Designing a small helical binder for a Peptoniphilaceae antitoxin

The surface our binder covers is mostly helical, with methionines and aromatic side chains set among charged and polar ones. It belongs to a ribbon-helix-helix domain protein from Peptoniphilaceae, the antitoxin of a toxin-antitoxin system.

Here is the target: MDKEKTIDIIAKDMSISKEDAQRMYENIGSFSDILKKAVVGYFNGERKNYSYKGVSIKDIMEKENASYLNAIFSMDLLMKNPEILQFYDKFTFKKDRVIGKND

And here is the starting design, a minibinder of three helices: SESEERRDRLIIAIAKREYFRIQANGGDPSKLGALAKELQEADEEELERILERKIREDEEREEEEAQ

All the structures and binding effects are computed, and only experiments could confirm them. Each step is made on the working design, our best so far, and compared with it. Substitutions are always in the binder.

1. There is reason to expect that Gln23Met makes binding neither stronger nor weaker. In the first helix, glutamine lies against the target's Met24 and Asn27 and hydrogen-bonds to Asn27. Methionine keeps both neighbours and bonds through its backbone instead, so the amide seems dispensable. We keep the starting design.

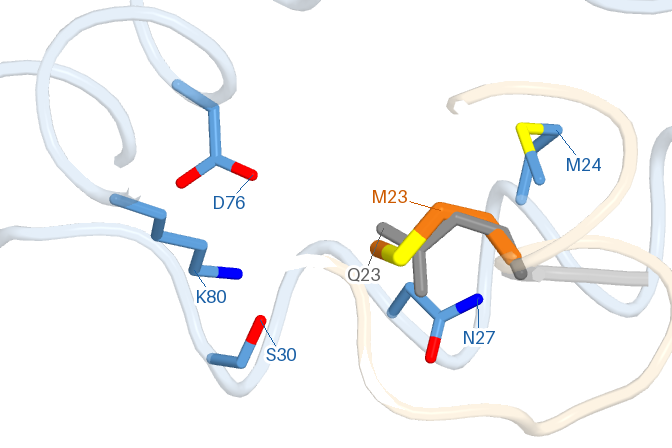
Gln23Met near target Met24 and Asn27, with the old side chain gray, the new one orange and target residues blue. In every panel, a dashed line is a polar contact in that particular model; only those that persist from model to model count as bonds in the text.

2. If Ile11Leu were made, binding would probably be severely compromised. Either side chain rests against the target's Phe87 from the first helix, so the contacts don't explain the loss. Perhaps isoleucine, which branches closer to the backbone, fits the ring better. It stays.

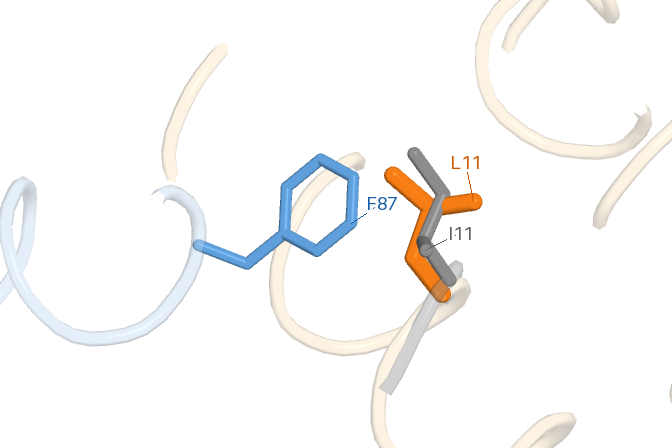
Ile11Leu beside target Phe87.

3. With Ala15Leu, the predicted verdict for binding is no real change. Alanine, in the first helix, only grazes the target's Leu77 and Ile84, while leucine reaches Ile84 and Phe87. But binder Leu32 and Gly33 give up contacts, which may cancel the gain, and we move on without it.

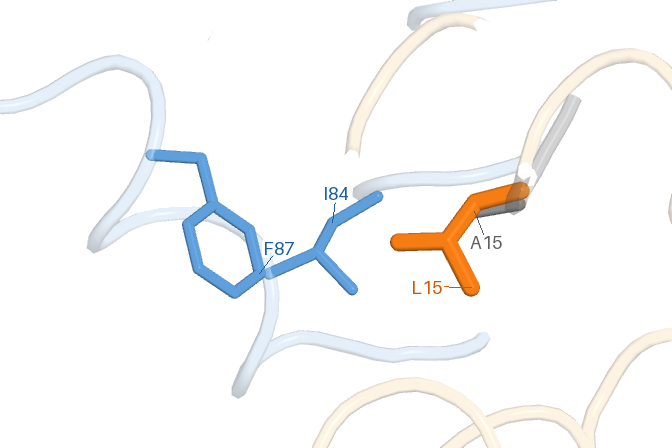
Ala15Leu with target Ile84 and Phe87.

4. Ala24Ile leaves the modelled hold on the target about as it was. This first-helix position keeps its backbone hydrogen bond to the target's Arg23, and isoleucine adds packing against Asp20 and Arg23. Such charged neighbours may offer a hydrocarbon little reward. The working design is unchanged.

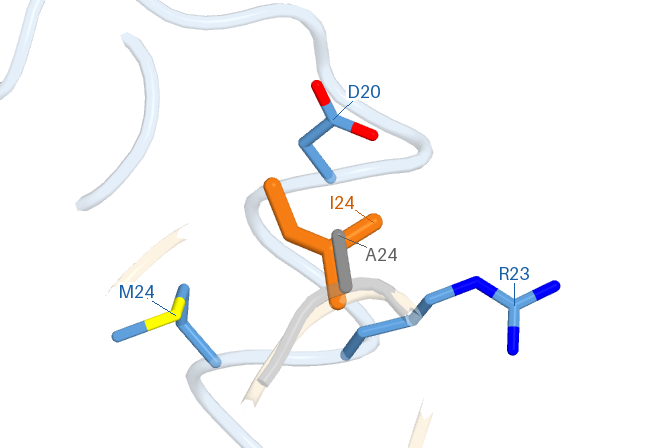
Ala24Ile near target Asp20, Arg23 and Met24.

5. We can expect Asp8Phe/Arg9Ala to make little difference to binding. Early in the first helix, phenylalanine meets the target's Phe87, as aspartate does. Alanine loses arginine's packing and backbone-directed hydrogen bond at the target's Lys63, but also removes a positive charge from beside that lysine. These effects may balance, and neither substitution is kept.

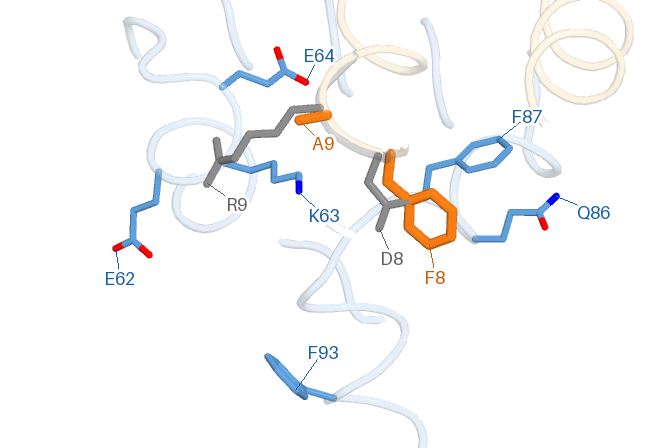
Asp8Phe/Arg9Ala with target Lys63 and Phe87.

6. If Pro29Leu/Glu65Ala were made, binding would probably be largely untouched. Leucine, in the second helix, keeps the backbone bond to the target's Asn81 and adds contact with Lys80. Alanine, in the third, withdraws an acid from near the target's Glu19 and Asp20. Lost contacts at binder Gln23 and Leu32 may offset this, and we leave the pair behind.

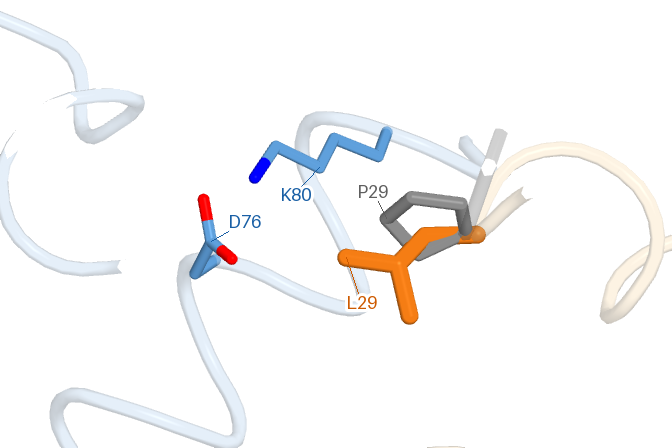
Pro29Leu near target Asp76 and Lys80.

7. Introduce Ser1Arg, and the computed verdict for binding is impairment. At the binder's very tip, neither residue makes a lasting contact with the target, so the interface offers no explanation. Serine stays.

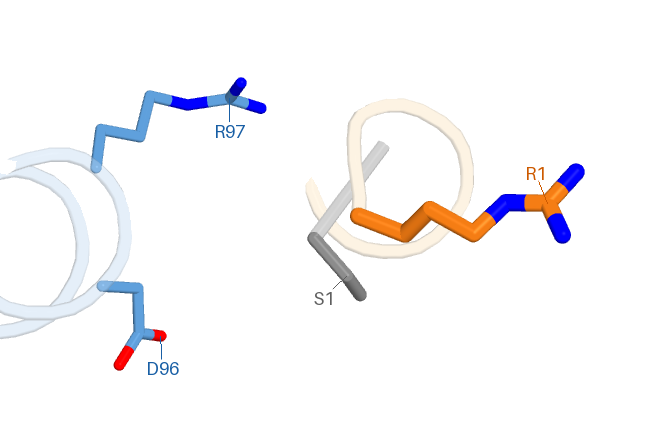
Ser1Arg with target Asp96 and Arg97.

8. Phe20Val leaves the predicted hold tighter. Phenylalanine, in the first helix, touches the target's Met14 and Met24; valine touches Ile16, Asp20 and Met24. Binder Lys16 now also sits against target Ser74, and binder Tyr19 against target Met24. A smaller hydrophobic group may let the helix settle better. This becomes the working design.

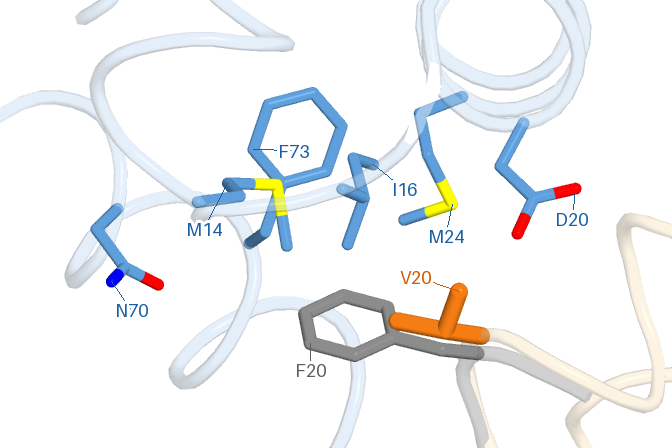
Phe20Val among target Met14, Ile16, Asp20 and Met24.

9. There is reason to expect that Glu62Gln leaves binding much the same. This third-helix position keeps its contact with the target's Ser17 and sheds a negative charge near the target's Asp20. That repulsion apparently costs little, and we keep glutamate.

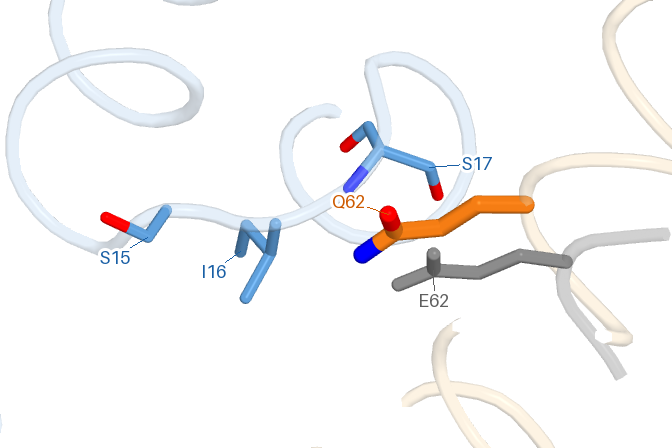
Glu62Gln beside target Ser15, Ile16 and Ser17.

10. If Ile11Leu were made in this working design, binding would probably be compromised. The contact with target Phe87 persists, but binder Arg9 loses its bond to the target's Lys63 backbone and binder Leu32 leaves target Ile84, though other contacts appear. Leucine has now fallen short in both backgrounds, suggesting that shape matters here. We retain isoleucine.

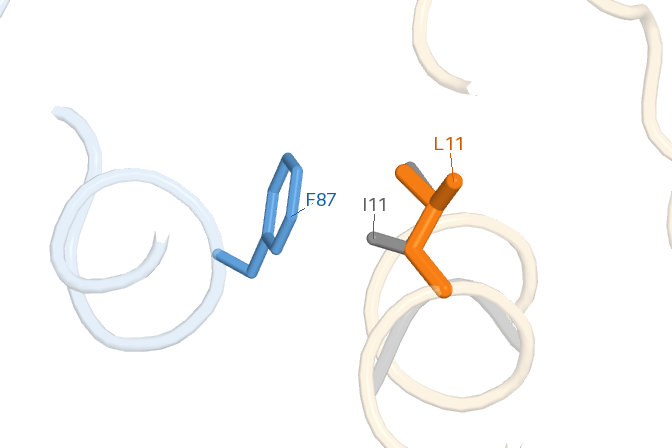
Ile11Leu next to target Phe87.

11. For Ala24Ile/Lys37Met, the predicted verdict for binding is improvement. Isoleucine turns a glancing approach into packing against the target's Asp20 and a backbone bond to Arg23. In the second helix, lysine has no lasting partner, whereas methionine reaches the target's Glu83 and Phe87. Extra nonpolar cover for that ring is a plausible reason. Ala24Ile alone made no clear difference, but in an earlier background, so we cannot assign the credit. Both join the working design.

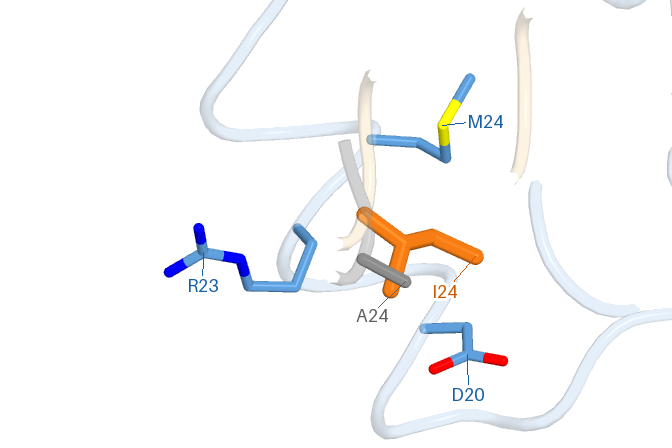
Ala24Ile beside target Asp20, Arg23 and Met24.

12. Asp8Val/Lys16Gln leaves the modelled hold far looser. Valine still touches the target's Phe87. Lysine, midway along the first helix, forms a salt bridge with the target's Glu64 and hydrogen-bonds to Asn70 and Ser74; uncharged glutamine keeps only Ser74. Binder Arg9 also lets go of target Lys63. The broken lysine network is a likely cause, though this pair cannot isolate it. We discard both.

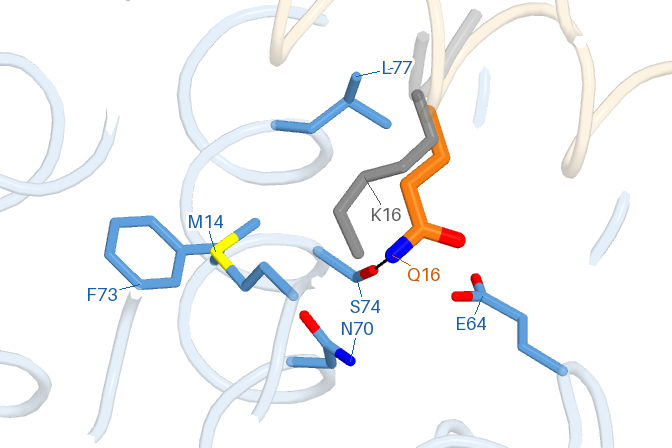
Lys16Gln with target Glu64, Asn70 and Ser74.

13. We can expect Glu5Lys to make binding neither stronger nor weaker. Both residues merely brush the target's Lys63 from the start of the first helix, probably too lightly for the charge reversal to matter. It is not carried forward.

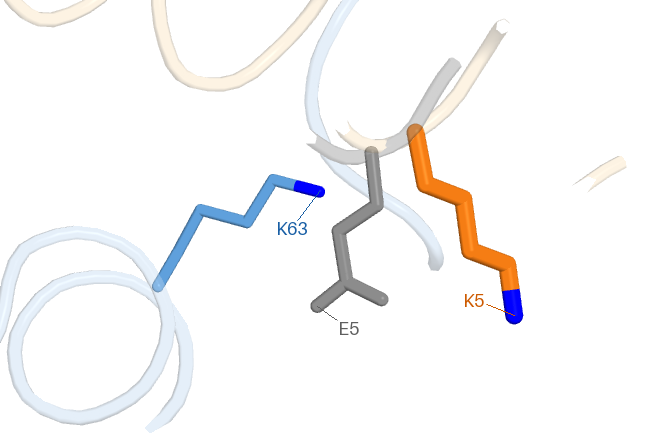
Glu5Lys near target Lys63.

14. If Ser30Thr/Gln40Ala were made, binding would probably be about the same. In the second helix, threonine skims the target's Lys80 and Asn81 just as serine does. Alanine loses glutamine's hydrogen bond to target Gln86 but still meets Phe87, which suggests that bond contributes little. The working design stands.

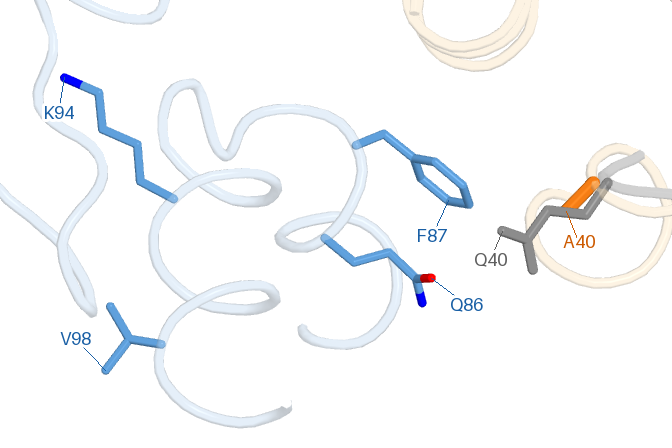
Gln40Ala with target Gln86 and Phe87.

15. With Glu62Leu, the computed verdict for binding is essentially no change. Glutamate by now lies against the target's Ile16 and Ser17 and hydrogen-bonds to Ser17. Leucine keeps the packing and drops both the bonding and the like charge near target Asp20. As with glutamine, this position seems indifferent to charge, and glutamate stays.

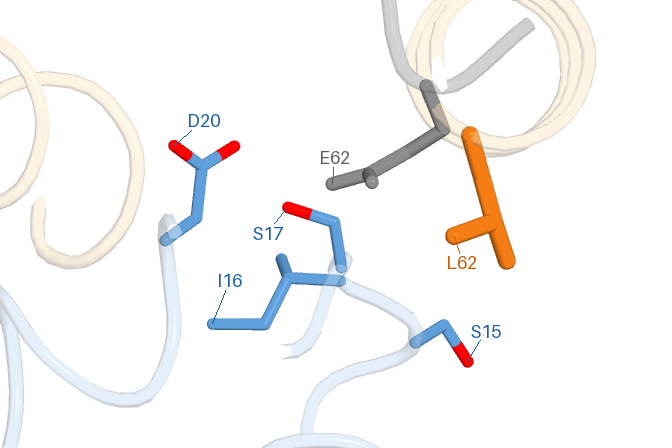
Glu62Leu near target Ile16, Ser17 and Asp20.

16. Lys16Ala leaves the predicted hold much looser. The links to the target's Glu64, Asn70 and Ser74 vanish, the binder shifts position, and alanine ends up against target Phe91. This time the lysine is changed alone. Together with the glutamine result, that suggests its long, charged side chain anchors the binder. We keep it.

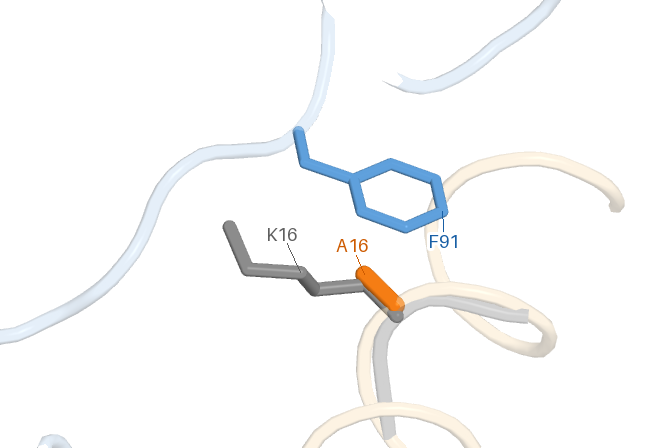
Lys16Ala with target Phe91, the old binder laid onto the new pose.

17. There is reason to expect that Glu4Tyr has little effect on binding. Neither side chain engages the target consistently from this end of the first helix, so the ring presumably finds nothing to bury itself against. We do not adopt it.

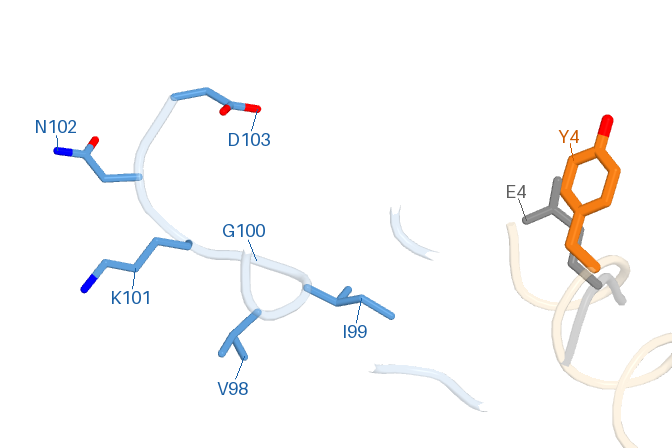
Glu4Tyr with the target's tail, Val98 to Asp103.

18. If Ile12Met/Ser30His were made, binding would probably be compromised. Isoleucine, in the first helix, spans the target's Lys63, Glu64, Phe87 and Tyr88. Methionine keeps only the aromatics, and binder Arg9 also loses target Lys63. Histidine makes fuller contact with target Lys80 than serine does, and binder Glu5 gains a salt bridge to target Lys94. A poorer fit at position 12 may outweigh those gains, but either substitution could be responsible. Neither is kept.

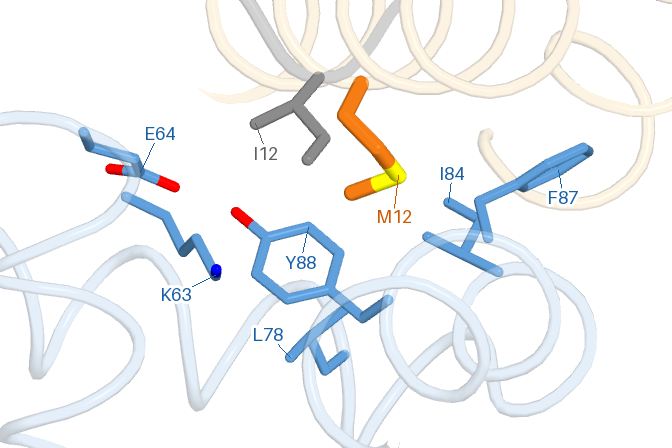
Ile12Met among target Lys63, Glu64, Phe87 and Tyr88.

Our best design, then, comes from step 11 and carries Phe20Val/Ala24Ile/Lys37Met. It is predicted to bind better than the start, with a confidently modelled interface.

Here is its sequence: SESEERRDRLIIAIAKREYVRIQINGGDPSKLGALAMELQEADEEELERILERKIREDEEREEEEAQ

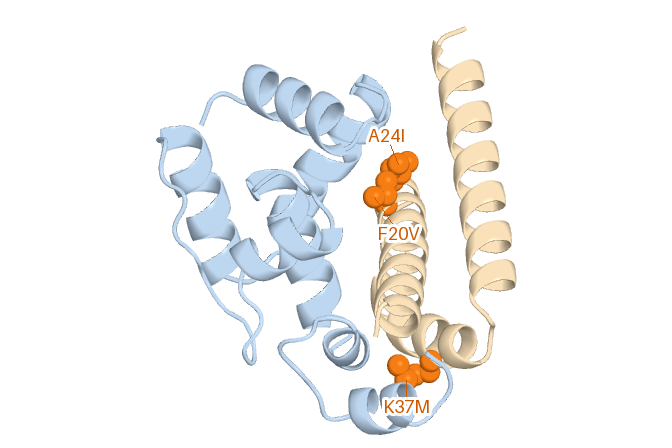
The final complex, with the target pale blue, the binder pale orange and the side chains that differ from the start as orange spheres.

So what does this target want? The predictions favor a lysine at binder position 16, reaching the target's Glu64, Asn70 and Ser74. They favor nonpolar cover around target Phe87, with isoleucine at binder position 11 and probably at 12. At position 20, facing target Met24, they prefer compact valine to phenylalanine, and they favor isoleucine at 24 and methionine at 37 as a pair.

Binder Tyr19 also lies along target Phe73 and Leu77 and hydrogen-bonds to Asp76, while the second helix's backbone bonds to target Asn81. No step tests Tyr19 or those bonds directly.

The predictions argue against shortening and neutralizing binder Lys16, against leucine at position 11 and, for no evident reason, against arginine at position 1. They show little reward for removing the third helix's acids or for simply adding bulk. A hydrophobic side chain appears to help only where its shape suits the surface it meets.